# Fitting a nanobody to a strand and helix surface of RuvC

This site on RuvC, the crossover junction endodeoxyribonuclease from Chlamydiota, posed a mixed chemical problem. Exposed backbone groups, hydrophobic side chains and charges of both signs lay close together, so a nanobody had to cover nonpolar surface without stranding the polar groups beside it. All structures and binding effects described here came from computation rather than measurement.

Target sequence: MYKKPSLVILGIDPGTKKSGYGIIKVEHPRLEPLDFGVITPPFHTDSNHCYLVLFNSFEKLLKAYKPDAVSIETQFVDKNVKSAFKVAMARSMAIITAARQNIPVFEYAPKKAKLAVVGNGSASKNQVQKMVQLILKLSSIPEPEDASDALALAICHANTLHFNVKHKSHV

Starting nanobody: QLQLVESGGGLVQAGGSMRLSCAASGFSDIRGMGWHRQAPGKQRELVAKIGRGGTYYDDSVKGRFTISRDNTKNTVYLQMNSLKVEDTAVYYCAALVKEGGGLYDYWGQGTQVTVSS

Numbering is sequential along each chain and follows no antibody scheme. Each variant carried swaps in the nanobody and was compared with the incumbent, the best design up to that point.

## 1. Asp105Gln

Asp105, in the binder's CDR3, lay against target Lys60 and formed a salt bridge with it. Swapping it for glutamine reduced predicted binding, and the starting design remained the incumbent. The variant could not be placed reliably on the target, so loss of charge pairing was only a plausible explanation.

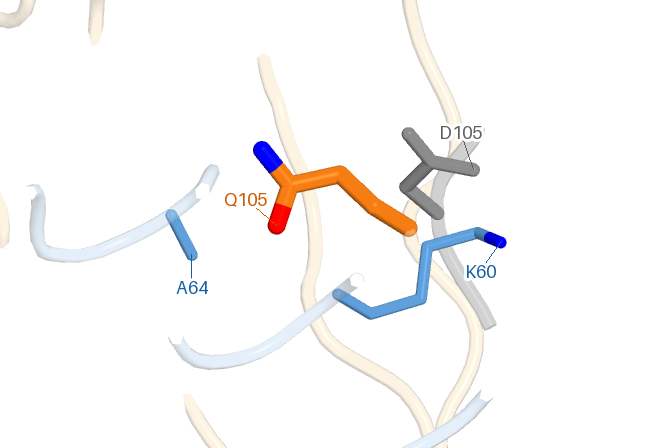
Asp105Gln beside target Lys60 and Ala64, with the old side chain gray, the new one orange and target residues blue. Here and below, any dashes link polar atoms that lie close in one sampled model; the text follows the consensus of the predictions, so the two can differ.

## 2. Tyr56Leu

Tyr56 in CDR2 rested on target Val8. With leucine there, the modelled interface improved greatly, and this variant became the incumbent. Leu56 touched target Val8, Lys25 and Leu34, while binder Arg52 gained contact with target Asp35. Removing the bulky ring may have let CDR2 settle more comfortably against the target's strands.

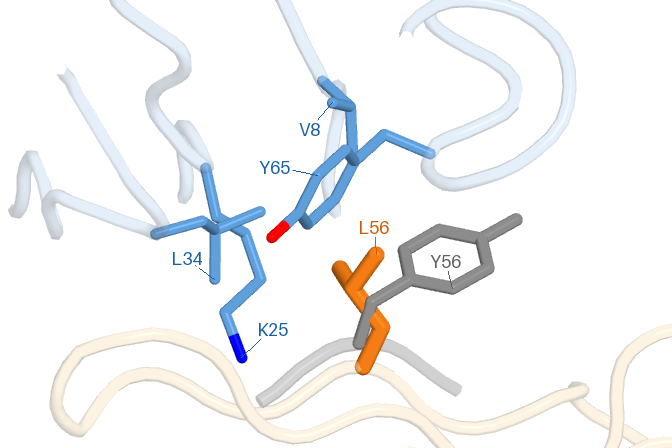
Tyr56Leu among target Val8, Lys25, Leu34 and Tyr65.

## 3. Gly51Ala and Tyr104Asp

Gly51 in CDR2 only grazed target Leu34 and Tyr65, and Tyr104 in CDR3 hardly reached target Lys60. Swapping them for alanine and aspartate was predicted to stabilize the complex, and both were carried forward.

Ala51 packed against Leu34 and Tyr65, and Asp104 formed a salt bridge with Lys60. Binder Gly53 gained a backbone hydrogen bond to Leu34, although binder Arg52 stopped packing against target Asp35. Filling a small gap and pairing a charge could each have helped, but this variant did not separate them.

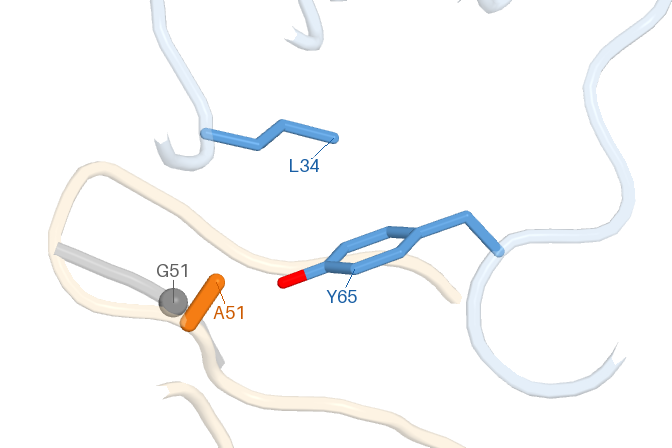
Gly51Ala next to target Leu34 and Tyr65.

## 4. Leu56Tyr

Binder Leu56, in contact with target Val8, Lys25 and Leu34, was swapped for tyrosine. Predicted binding was sharply reduced, and leucine stayed.

Tyrosine touched the same residues, and framework Lys62 gained a salt bridge to target Glu27. However, binder Ala51 lost its packing on Leu34, binder Arg52 its backbone bond to Leu34, and binder Arg31 its packing on target Asp35. The ring seemed to fit only by displacing other parts of the interface.

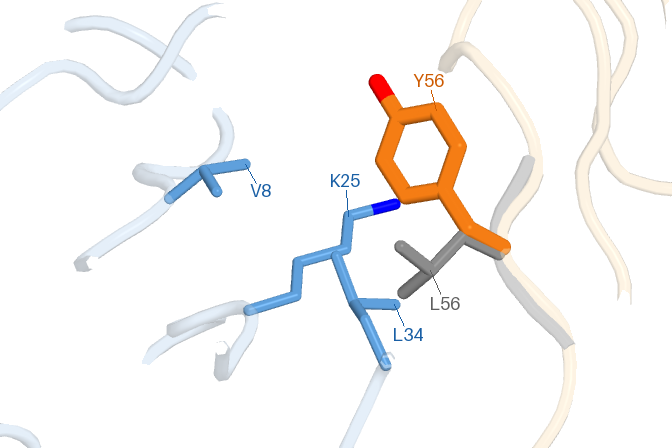
Leu56Tyr with target Val8, Lys25 and Leu34, the old binder superimposed on the new pose.

## 5. Leu103Trp

Leu103 in CDR3 sat among target Tyr21, Ile39, Ser57 and Leu61, its backbone hydrogen-bonded to Ser57. Tryptophan was predicted to destabilize the complex severely and was not kept. It retained those contacts and added target Val38, while binder Leu96 reached target Ala64. The contacts therefore did not explain the loss, though the large indole may have crowded the space between strands and helix.

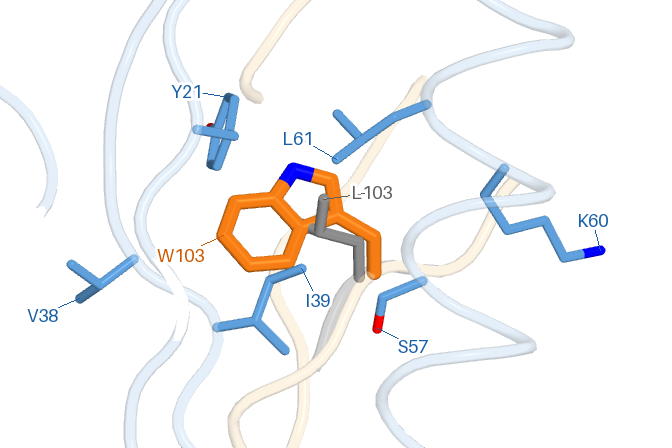
Leu103Trp among target Tyr21, Val38, Ile39, Ser57, Lys60 and Leu61.

## 6. Gly53Leu

Gly53 in CDR2 met target Leu34 through a hydrogen bond between backbones. The swap to leucine improved predicted binding and gave a new incumbent.

Leu53 kept that bond and covered target Pro33, Leu34 and Phe36. Binder Arg52 gained a salt bridge to target Asp35, packed against Phe36 and bonded to its backbone, while binder Leu56 lost touch with Leu34. The benefit probably came from burying nonpolar surface and positioning the neighbouring arginine.

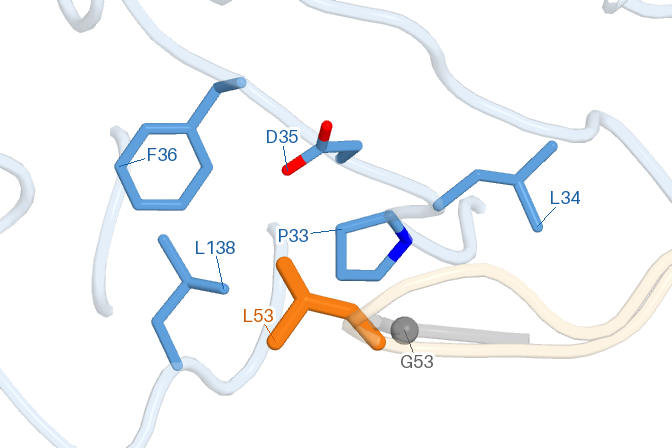
Gly53Leu with target Pro33, Leu34, Asp35, Phe36 and Leu138.

## 7. Arg31Tyr

Arg31 in CDR1 packed and paired its charge with target Asp35, and hydrogen-bonded to target Tyr21 and the Phe36 backbone. Tyrosine left predicted binding essentially unchanged, so the incumbent stood.

Tyr31 merely brushed Tyr21 and Asp35. Binder Arg52 and Leu53 now packed against Asp35, while some other contacts shifted or lapsed, including the Arg52 backbone bond to target Leu34. Rearrangement in CDR2 may have offset what the arginine had supplied.

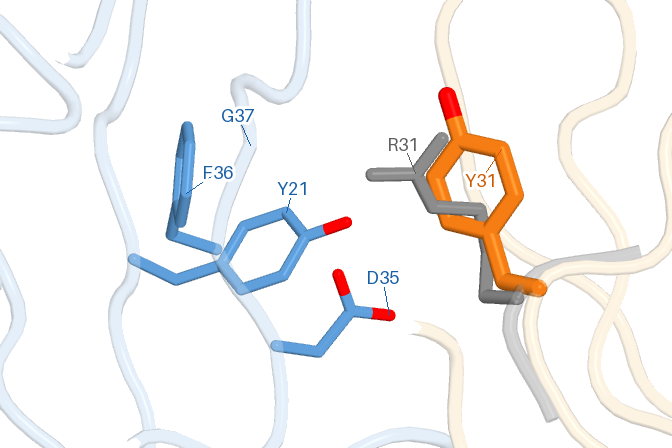
Arg31Tyr near target Tyr21, Asp35, Phe36 and Gly37.

## 8. Leu56Thr

In this incumbent, Leu56 leaned on target Val8. Threonine was expected neither to help nor to hurt appreciably, and was not adopted. Thr56 touched target Leu34 instead, and binder Leu46 and Leu96 picked up contacts along target Ala64 to Lys66. Tolerance of a smaller, more polar residue suggested that leucine's earlier advantage owed much to the removal of tyrosine.

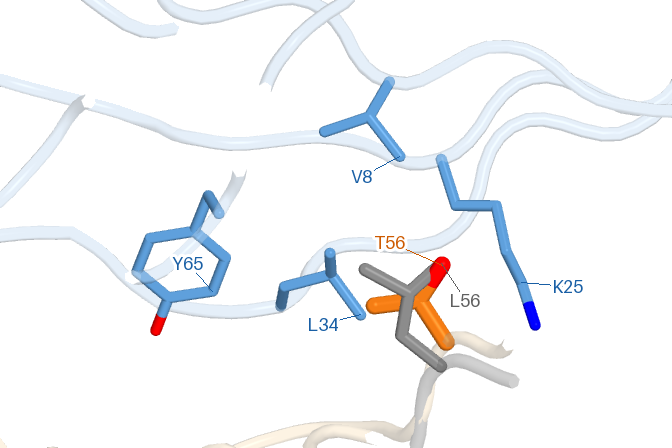
Leu56Thr among target Val8, Lys25, Leu34 and Tyr65.

## 9. Leu103His

Histidine replaced binder Leu103, which lay among target Tyr21, Ile39, Ser57 and Leu61. The modelled interface deteriorated badly, and leucine was retained. No dependable pose emerged from which to read contacts. A rigid, polar ring probably suited this largely hydrophobic recess poorly.

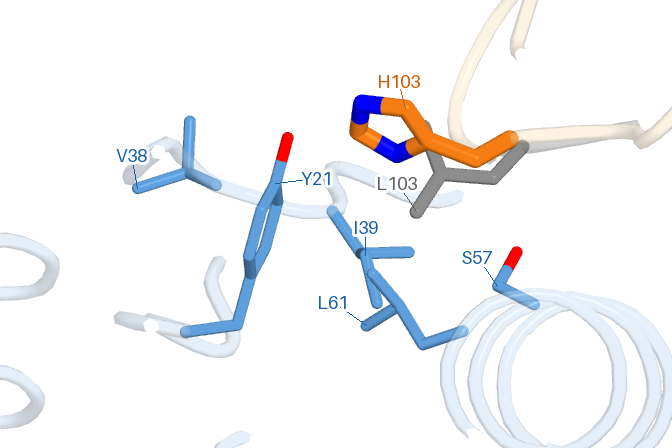
Leu103His superimposed on the earlier design's pose, with target Tyr21, Val38, Ile39, Ser57 and Leu61.

## 10. Lys98Val

Lys98 in CDR3 donated a hydrogen bond to the backbone of target Val38. With valine, predicted binding stayed about level, and the incumbent was kept. Val98 made no lasting contact with the target. The lysine's bond was probably worth little, as often happens when water can serve the same partner.

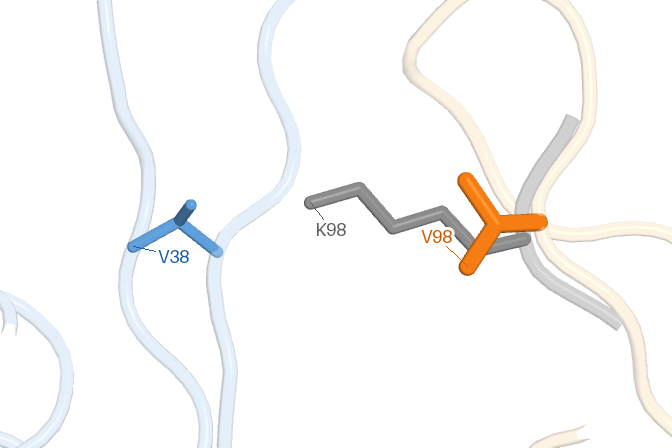
Lys98Val beside target Val38.

## 11. Gly102Ser

Gly102 in CDR3 skimmed target Ile39, Val53 and Ser57. The swap to serine made no clear difference to predicted binding and was not carried forward. Serine approached the same residues just as loosely, suggesting room for a small side chain but no useful partner for its hydroxyl.

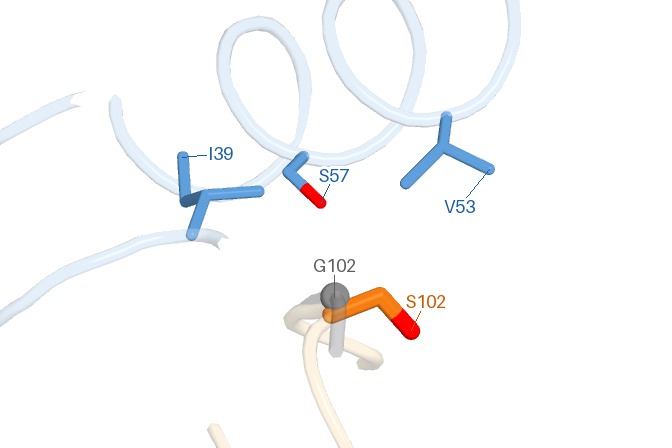
Gly102Ser near target Ile39, Val53 and Ser57.

## 12. Lys98Met

Binder Lys98, bonded to the backbone of target Val38, was swapped for methionine. The modelled interface was about as favorable as before, and lysine remained. Met98 made only glancing contact with target Tyr21 and Val38. A long, uncharged side chain apparently found little to bury here.

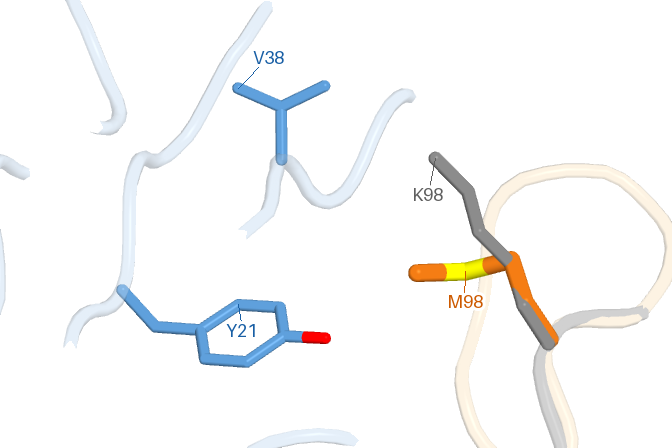
Lys98Met with target Tyr21 and Val38.

## 13. Arg52Ser and Leu53Ile

In CDR2, Arg52 engaged target Asp35 and Phe36, Leu53 covered target Pro33, Leu34 and Phe36, and both bonded to the Leu34 backbone. Swapping them for serine and isoleucine was expected to hurt binding, and neither was kept.

Ile53 reproduced the leucine's contacts, whereas Ser52 offered only a hydrogen bond to Asp35. That pointed toward the loss of arginine's charge and reach, although a cost from isoleucine's branching could not be excluded.

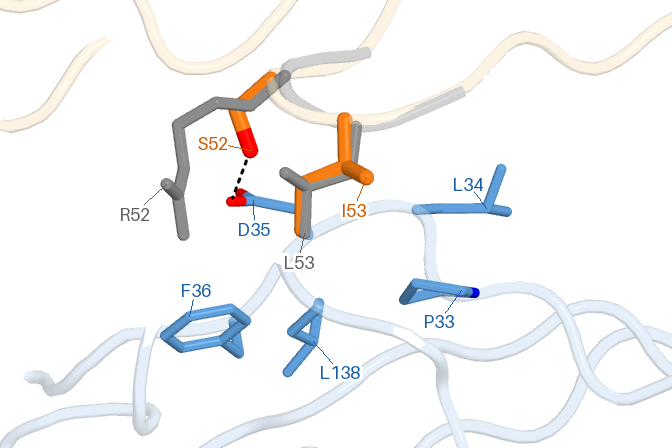
Arg52Ser and Leu53Ile with target Pro33, Leu34, Asp35, Phe36 and Leu138.

## 14. Thr55Asp

Thr55 in CDR2 hydrogen-bonded through its backbone to target Lys25. Predicted binding was effectively unchanged by aspartate, so threonine stayed. Asp55 kept the bond and added a salt bridge to Lys25, while binder Arg52 lost its packing on target Phe36. The new ion pair may have only repaid the cost of shedding water.

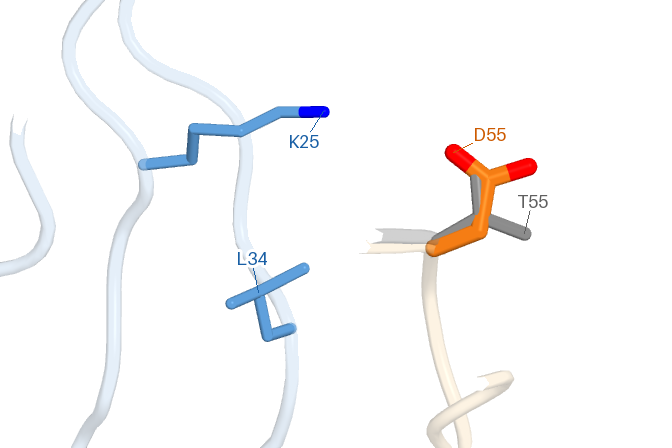
Thr55Asp beside target Lys25 and Leu34.

## 15. Lys98Ser

Serine replaced binder Lys98, which reached the backbone of target Val38. The complex was predicted to be about equally stable, and the incumbent held. Ser98 had no persistent target partner. Together with valine and methionine, it implied that this side chain contributed little.

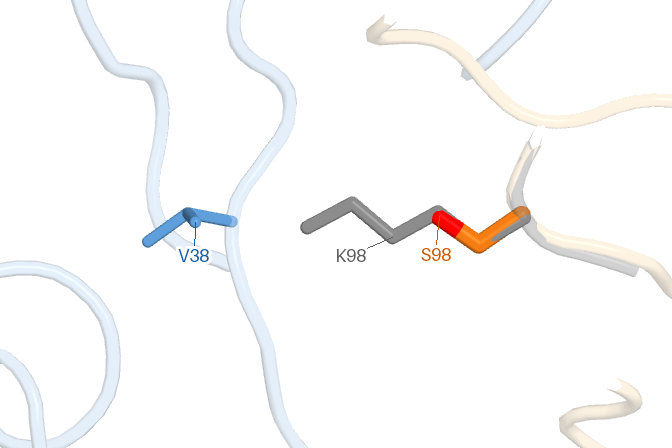
Lys98Ser near target Val38.

## 16. Arg52Lys

Binder Arg52 formed a salt bridge with target Asp35, lay against target Phe36 and bonded to the Leu34 and Phe36 backbones. Lysine left predicted binding much the same and was not adopted. Lys52 preserved the backbone bond to Leu34 and packed against Asp35, without the salt bridge or the Phe36 contacts. A long, positive side chain thus seemed sufficient, even without arginine's particular bonds.

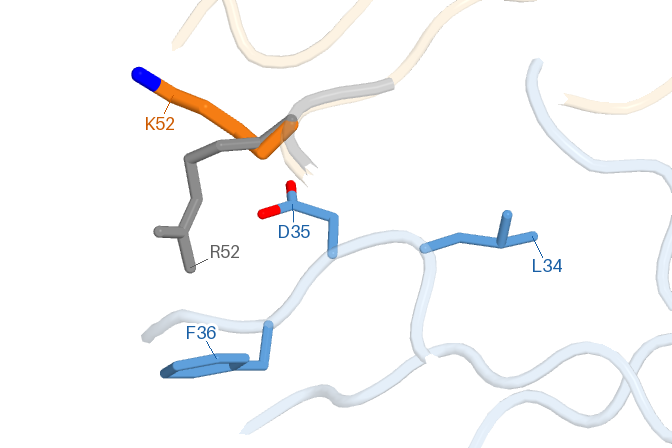
Arg52Lys with target Leu34, Asp35 and Phe36.

## 17. Arg31Lys and Gly54Val

Binder Arg31 engaged target Tyr21, Asp35 and Phe36, while Gly54 in CDR2 lightly touched target Pro33 and Leu34. With lysine and valine in their places, predicted binding was greatly reduced, and both swaps were dropped.

Lys31 held no steady contact. Val54 packed against Leu34, but binder Ala51 lost its packing on target Leu34 and Tyr65, and binder Lys49 came away from target Ala64. Since position 31 had tolerated tyrosine, distortion of CDR2 by valine seemed the likelier cause, though neither swap was tested alone.

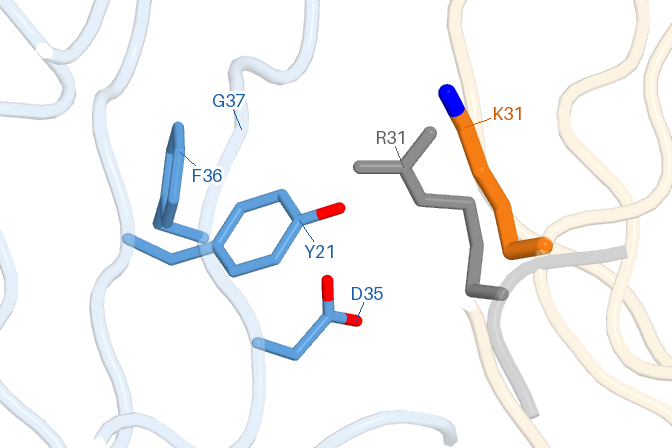
Arg31Lys near target Tyr21, Asp35, Phe36 and Gly37.

## 18. Ala51Gly and Gly54Asn

Binder Ala51 nestled against target Leu34 and Tyr65, and binder Gly54 grazed target Pro33 and Leu34. Swapping them for glycine and asparagine was predicted to destabilize the complex, leaving the incumbent in place.

Asn54 hydrogen-bonded to the Pro33 backbone, but Gly51 scarcely reached Leu34, and binder Arg52 and Leu53 lost their backbone bonds to it. The missing methyl group, the loss of glycine's flexibility at position 54, or both may have shifted the loop.

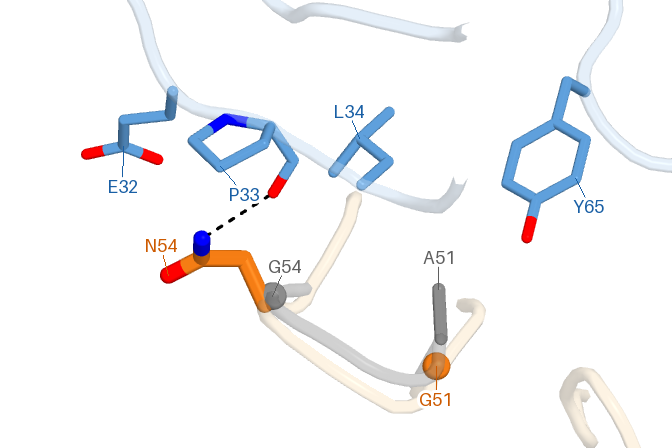
Ala51Gly and Gly54Asn with target Glu32, Pro33, Leu34 and Tyr65.

## The resulting design

Variant 6 was the best design overall, carrying Gly51Ala, Gly53Leu, Tyr56Leu and Tyr104Asp. Its predicted binding was greatly improved over the start, and its interface was modelled with confidence.

Final sequence: QLQLVESGGGLVQAGGSMRLSCAASGFSDIRGMGWHRQAPGKQRELVAKIARLGTLYDDSVKGRFTISRDNTKNTVYLQMNSLKVEDTAVYYCAALVKEGGGLDDYWGQGTQVTVSS

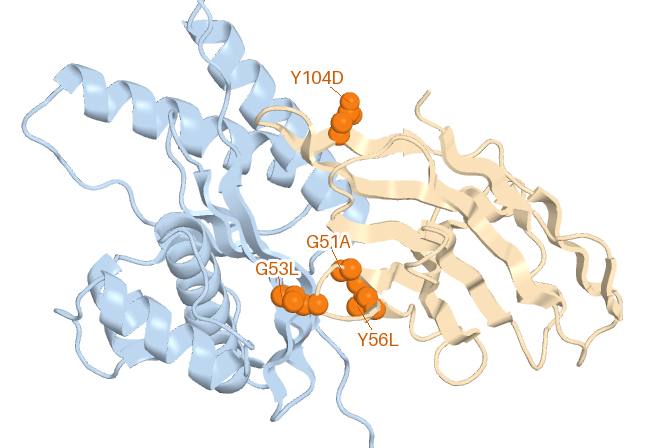
The whole final complex, with the target pale blue, the binder pale orange and side chains that differ from the start as orange spheres.

## What this target wants from a binder

The predictions favored a CDR2 whose backbone paired with target Leu34, supported by leucine at binder position 53 over target Pro33 and Phe36. Around it, the favored binders had alanine at 51, arginine or lysine at 52, glycine at 54, and leucine or threonine at 56. The evidence for 51 and 54 came only from paired swaps.

In CDR3, they favored the aliphatic Leu103 between the target's strands and helix, with acidic side chains facing target Lys60. Binder Asp105 had support from a single swap, Asp104 only from a pair. Binder positions 31, 55, 98 and 102 tolerated the single swaps tried, without gain.

The predictions argued most strongly against tyrosine at 56, tryptophan or histidine at 103, and Arg31Lys combined with Gly54Val. They also disfavored neutral glutamine at 105, Arg52Ser with Leu53Ile, and Ala51Gly with Gly54Asn. Overall, a side chain's fit appeared to be a better guide to predicted binding than the mere addition of a contact.